Reworking a nanobody against a Negativibacillus massiliensis helix-turn-helix protein

The target was a helix-turn-helix domain-containing protein from Negativibacillus massiliensis.

Target sequence: MYGRRLRELRISLGYTQKQLADSLGISAESVSMYELGKRRPQKEIQQRINHLFCVTDQYFSQETEKDRVEELMMEIKRRI

Starting nanobody sequence: DVQLQASGGGSVQAGGSLRLSCVASQNISDSNIMGWYRQVPGSQRERVALIHSSRIIYAGSVEGRFTISRDNAKNSIYLQMNNLKPEDSAVYYCRALFGREYWGQGTQVTVSS

All structures and binding outcomes here were predicted by computation, and none came from an assay.

Trial 1 made R55->V + R100->Q in the nanobody, removing positive charges from CDR2 and CDR3. The starting design, which was the first incumbent (the best design so far), could not be placed reliably on the target, so neither arginine had known partners. With these edits in place, the target was predicted to be engaged worse than by the incumbent. The variant had no dependable pose either, leaving no contacts to explain the drop.

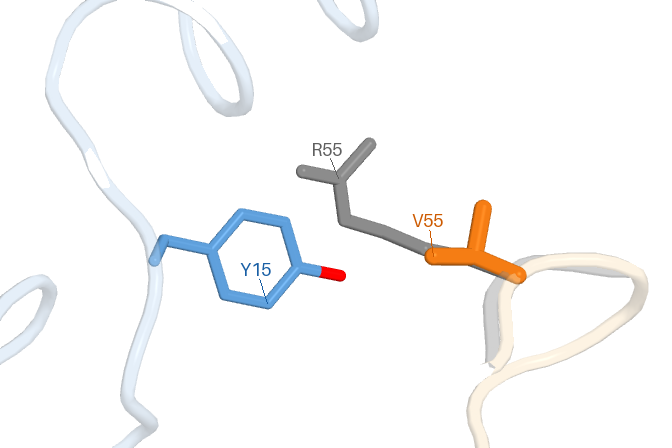
R55->V near target Y15, with the old binder laid onto the new pose, the old side chain gray, the new one orange and target residues blue. In every panel, a dashed line is a polar contact in that particular model; a bond that most other predictions lack is treated as absent in the text.

Trial 2 changed each binder CDR through N32->D + I57->P + G99->D, at residues with no assignable contacts. In this variant, predicted recognition of the target was poorer. Its placement stayed uncertain. Adding a proline and removing a glycine both restrict the backbone, which may have mattered, as may the added negative charge.

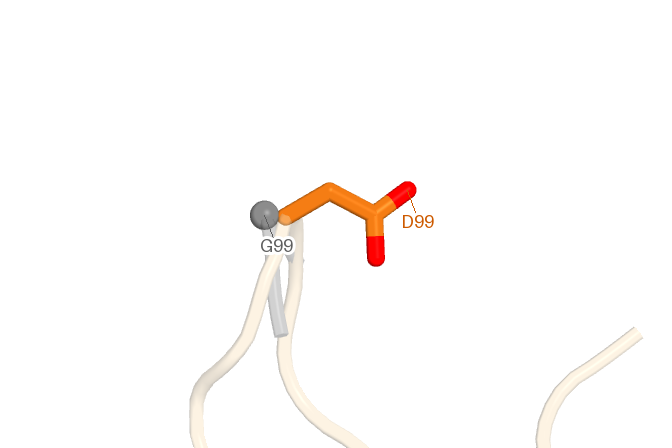
G99->D, with no target residue close enough to be drawn.

Trial 3 combined I33->F + R55->K + E101->Q, making CDR1 more aromatic, keeping the CDR2 charge and neutralizing an acid in CDR3. What the old residues touched was unknown. Grafting these edits onto the incumbent left its modelled grip about the same. No clear binding mode emerged, and the starting design stayed.

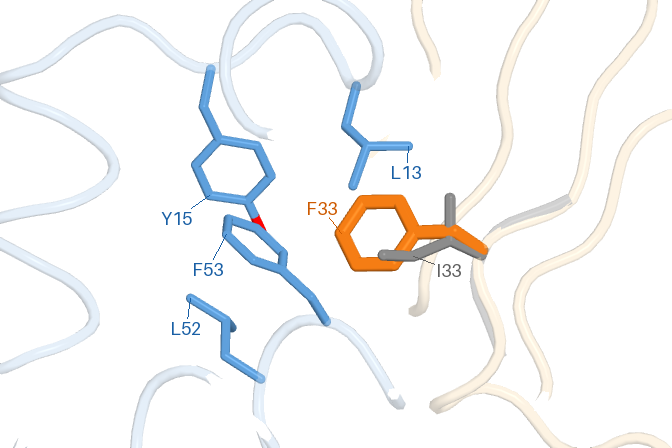
I33->F with target L13, Y15, L52 and F53.

Trial 4 was R55->M + R95->I + L97->M, trading arginines in CDR2 and CDR3 for nonpolar residues and a CDR3 leucine for the more flexible methionine. Once these were introduced, the nanobody became a weaker predicted binder. The extra hydrophobicity brought no trustworthy pose, so the cause remained open.

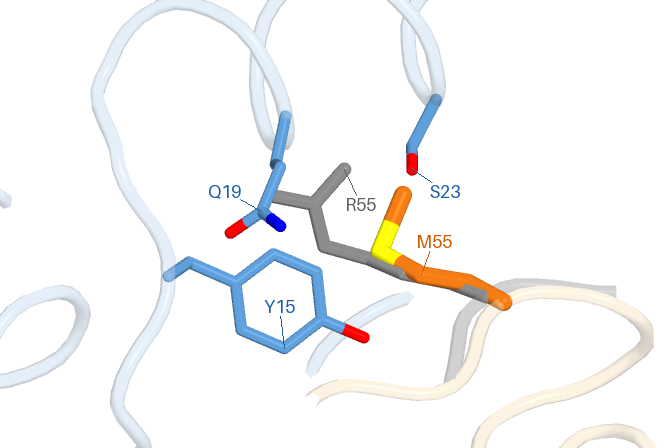
R55->M with target Y15, Q19 and S23.

Trial 5 used I33->F + L50->V + E101->T, enlarging a CDR1 side chain and shortening one each in CDR2 and CDR3, all without known partners. With this set in place, the target was predicted to be engaged about as well as by the incumbent. The interface was still unresolved, and the edits were not kept.

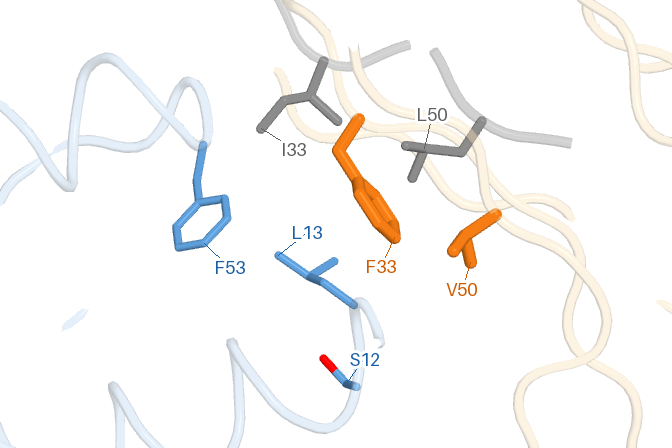
I33->F + L50->V with target S12, L13 and F53.

Trial 6 stayed within the unplaced CDR3, where R95->E + L97->I + G99->L reversed a charge, moved a branch point and gave the glycine position a bulky side chain. In this variant, computed recognition was poorer. There were no reliable contacts to single out any of these changes.

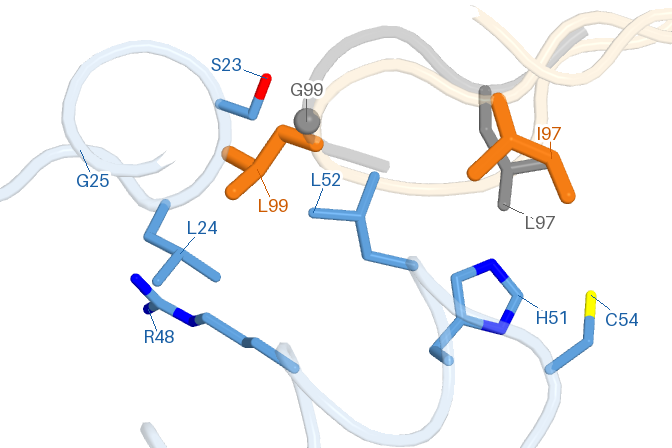
G99->L + L97->I with target residues including L24, H51, L52 and C54.

Trial 7 introduced I57->F + G99->R, adding an aromatic ring to CDR2 and a long cation to CDR3, again at sites with no established contacts. Grafting the pair onto the incumbent loosened its predicted grip. The bulk may have been hard to accommodate, but the structure was too uncertain to tell.

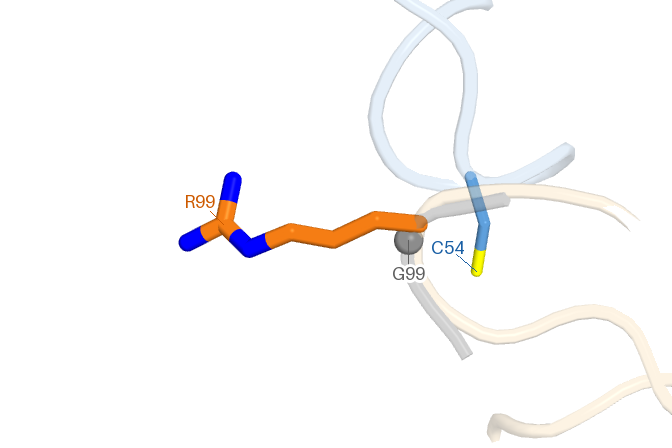
G99->R with target C54.

Trial 8 made N32->Y + R55->L, replacing polar residues of unknown role in CDR1 and CDR2 with more hydrophobic ones. Once they were in, the nanobody was expected to bind more weakly. Such side chains generally help when they find a surface to bury against, and no convincing one was identified.

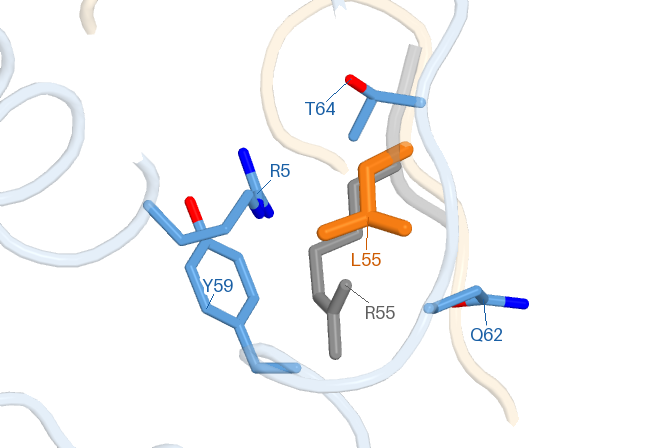
R55->L with target R5, Y59, Q62 and T64.

Trial 9 was R55->K + R95->S, a conservative swap in CDR2 and a sharp truncation at the base of CDR3. Neither arginine had a defined partner. With both edits in place, modelled engagement was worse than for the incumbent. The lysine had been part of a neutral set in trial 3, which cast some suspicion on the loss of binder R95, though no contacts backed that up.

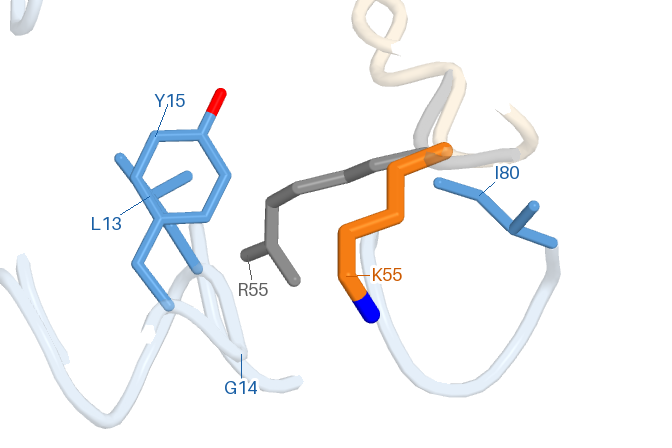
R55->K with target L13, G14, Y15 and I80.

Trial 10 brought S31->G + L97->R + R100->H, adding flexibility to CDR1 and effectively moving a positive charge along CDR3. The old residues' contacts were undetermined. In this variant, recognition was predicted to be poorer. No settled pose was available to say why.

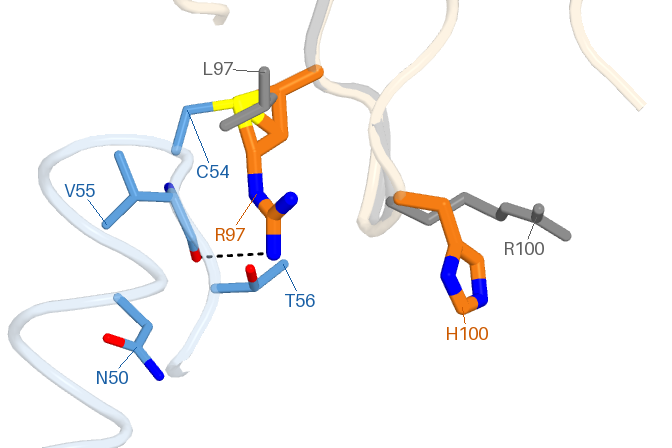
L97->R + R100->H with target N50, C54, V55 and T56.

Trial 11 made I33->V + S54->D + R100->L, one edit per CDR, at residues with no known partners. Grafting them onto the incumbent improved its predicted grip, and this variant became the new incumbent. It also had a credible pose. Binder V33 rested against the helical target residues L13 and F53, binder L100 lay against target Q58 and Y59, and binder D54 made no lasting contact. Leucine plausibly suited the tyrosine ring, and valine the hydrophobic patch, but the edits came together and none could be credited alone.

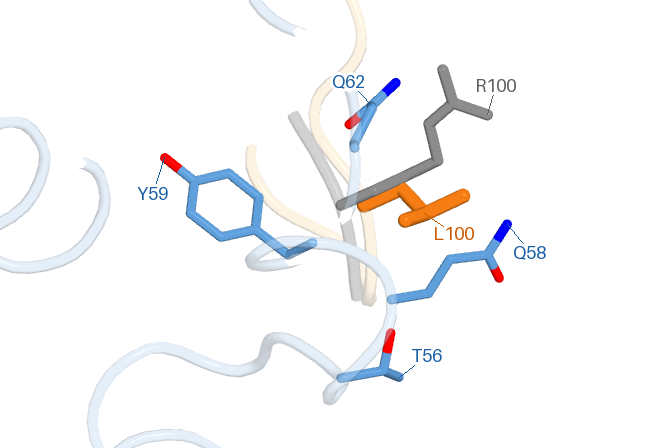
R100->L with target T56, Q58, Y59 and Q62.

Trial 12 applied L50->I + I57->M + L97->Y to that design. In CDR2, L50 had touched target L13 and I57 had touched target G14, while L97 in CDR3 had sat against target V55. Once these edits were introduced, the nanobody became a far weaker predicted binder. It no longer had a reliable placement. A tyrosine may have been too large for the space beside target V55, although the CDR2 edits could also have contributed.

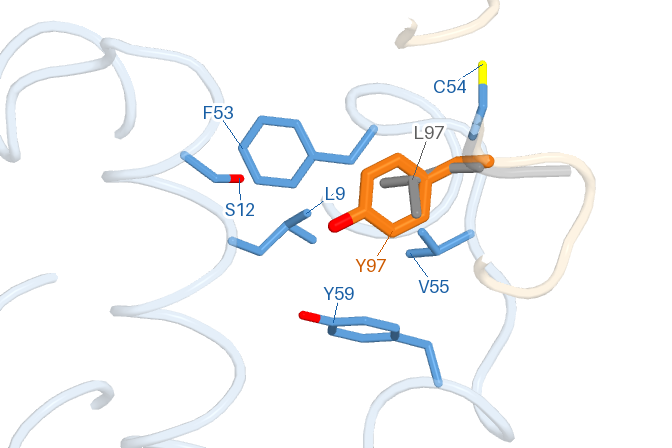
L97->Y with target L9, S12, F53, C54, V55 and Y59.

Trial 13 paired L50->V + F98->S. Binder L50 had leaned on target L13, whereas F98 in CDR3 had only grazed target C54. With this pair in place, the target was predicted to be engaged far better, and the variant took over as incumbent. Binder V50 still met target L13, and binder S98 still just brushed target C54. Meanwhile, framework R47 gave up hydrogen bonds to the backbone of target I11 and S12 and settled against target L13 and G14.

The smaller valine may have let that region seat more comfortably, and the serine may have removed a large hydrophobic group that was doing little. Their shares could not be separated. L50->V had also appeared in the neutral trial 5, so any benefit from it probably depended on the surrounding sequence.

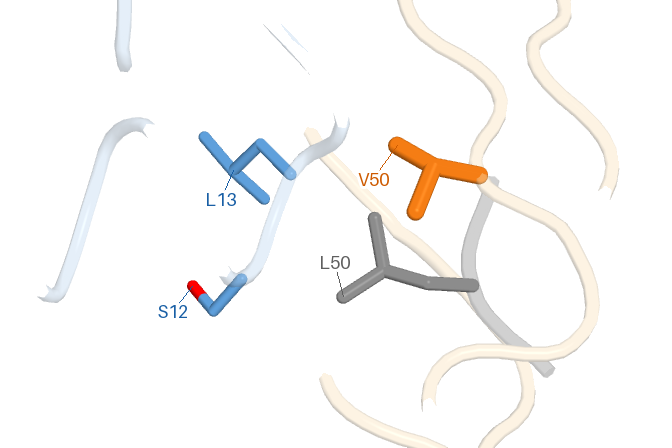
L50->V with target S12 and L13.

Trial 14 was I57->L + S98->K + L100->K. Binder I57 had contacted target G14 and Y15, binder S98 had skimmed target C54, and binder L100 had covered target Q58 and Y59. In this variant, computed recognition was far poorer. The new L57 kept target G14 but lost Y15, K98 remained marginal, and K100 reached target Q62 as well as Q58 and Y59. That longer reach did not rescue the design. Likely costs included the lost tyrosine contact and a charge placed where leucine had supplied nonpolar surface.

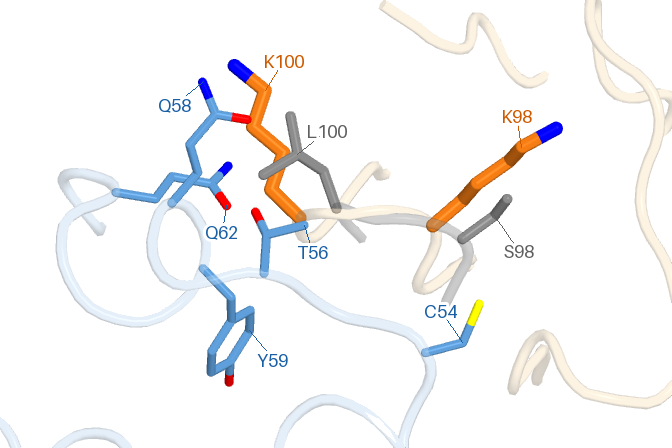
L100->K + S98->K with target C54, T56, Q58, Y59 and Q62.

Trial 15 made V50->K + L100->F, where the valine had met target L13 and the leucine target Q58 and Y59. Grafting these onto the incumbent greatly loosened its modelled grip. No new contacts could be assigned with confidence. Burying a lysine against a leucine would be costly, which offered one explanation, but the rigid phenylalanine might also have fitted badly.

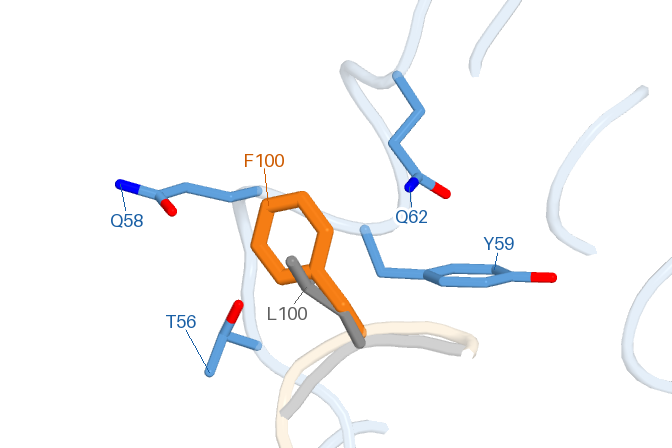
L100->F with target T56, Q58, Y59 and Q62.

Trial 16 changed CDR3 neighbours with G99->P + L100->Y. The glycine had formed backbone-to-backbone hydrogen bonds with target C54 and T56, and its backbone also bonded to the T56 side chain. The leucine had rested on target Q58 and Y59. Once the edits were in, the nanobody was expected to bind far more weakly, and its pose became uncertain. Proline has no amide hydrogen and limits backbone geometry, so it probably disrupted that pairing, with the tyrosine's part unknown.

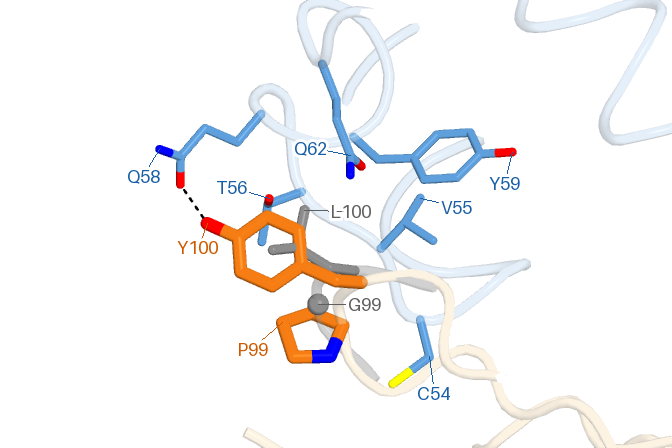
L100->Y + G99->P with target C54, V55, T56, Q58, Y59 and Q62.

Trial 17 combined V50->F + G99->V + L100->Y, enlarging the binder residues that had met target L13, the target loop at C54 and T56, and target Q58 and Y59, respectively. With these in place, predicted engagement was far worse than for the incumbent. The variant lacked a dependable binding mode. Crowding was a reasonable guess at any of these sites, and a branched valine may not have adopted the backbone shape that glycine allowed.

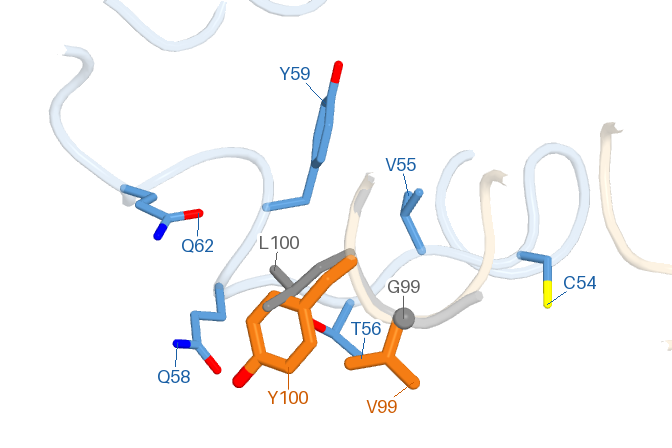
G99->V + L100->Y laid onto the earlier design's pose, with target C54, V55, T56, Q58, Y59 and Q62.

Trial 18 made S31->I + M34->L in CDR1. The serine had made only glancing contact with target C54, and the methionine had no consistent partner on the target. In this variant, predicted recognition was better, and it became the incumbent. Neither new side chain touched the target steadily, but other contacts shifted. Binder H52 gained packing against target Y15 and F53, and binder V33 moved from target F53 to C54. Binder R55 lost target Y15, and binder I57 lost target G14. The effect therefore seemed indirect, perhaps through a change in how CDR1 sat beside CDR2.

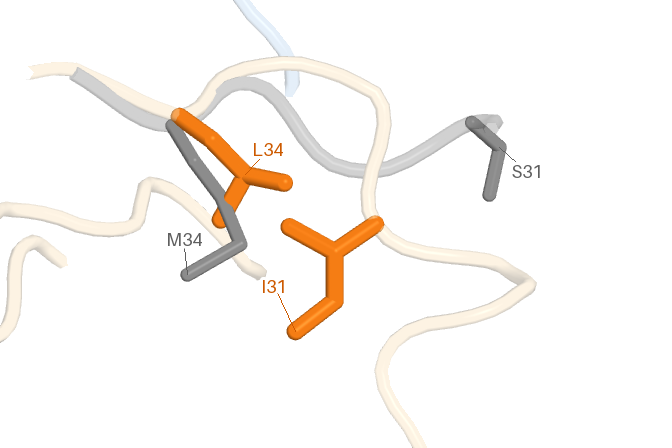
S31->I + M34->L, with no target residue close enough to be drawn.

Trial 19 introduced H52->M + R95->Y + G99->L. In CDR2, H52 had nestled among target Y15, L52 and F53, hydrogen bonding to Y15 and the L52 backbone. In CDR3, R95 had hydrogen bonded to target S12, and G99 had paired with target C54 and T56. Grafting the edits onto the incumbent sharply loosened its predicted grip. No reliable pose remained. Methionine could not reproduce the histidine's hydrogen bonds, and the other edits put further ones at risk, so lost polar anchoring was a likely cause.

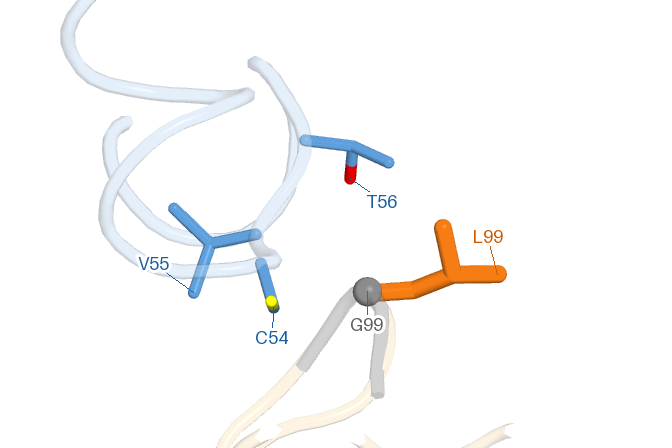
G99->L laid onto the earlier design's pose, with target C54, V55 and T56.

The best design overall came from trial 18 and carried S31->I + I33->V + M34->L + L50->V + S54->D + F98->S + R100->L. It was predicted to bind far better than the start, with a confidently modelled interface.

Final nanobody sequence: DVQLQASGGGSVQAGGSLRLSCVASQNISDINVLGWYRQVPGSQRERVAVIHSDRIIYAGSVEGRFTISRDNAKNSIYLQMNNLKPEDSAVYYCRALSGLEYWGQGTQVTVSS

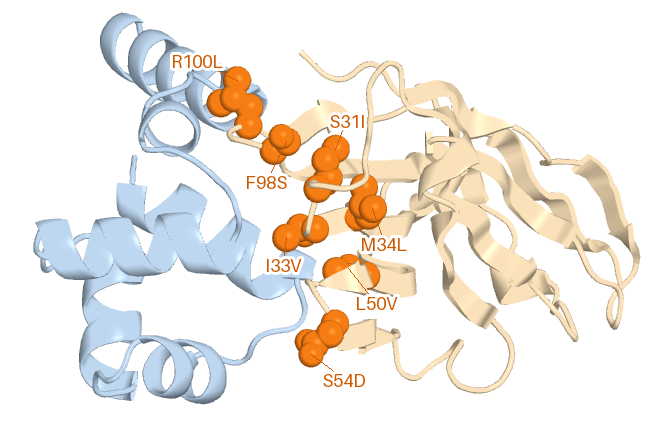
The whole final complex, with the target pale blue, the binder pale orange and side chains that differ from the start as orange spheres.

For this target, the predictions favored modest aliphatic side chains around target L13 and V55, supplied by binder V33, V50 and L97, and a leucine at binder position 100 against target Q58 and Y59. Framework R47 added packing against target L13 and G14. The favored design also kept its polar anchors: binder H52 bonded to target Y15 and the L52 backbone, binder Y37 and R95 bonded to target S12, and binder E101 formed a salt bridge with target R5 while lying against Y59. Glycine at binder position 99 paired its backbone with the target loop at C54 and T56.

The predictions disfavored every variant that replaced binder H52, I57, R95, L97 or G99, as well as those that put lysine or an aromatic ring in place of V50 or L100. Those edits always came with others, so each warning was an inference. Together they favored preserving the hydrogen bonds, keeping the nonpolar contacts compact, and avoiding extra bulk or charge where the binder already lay close to the target.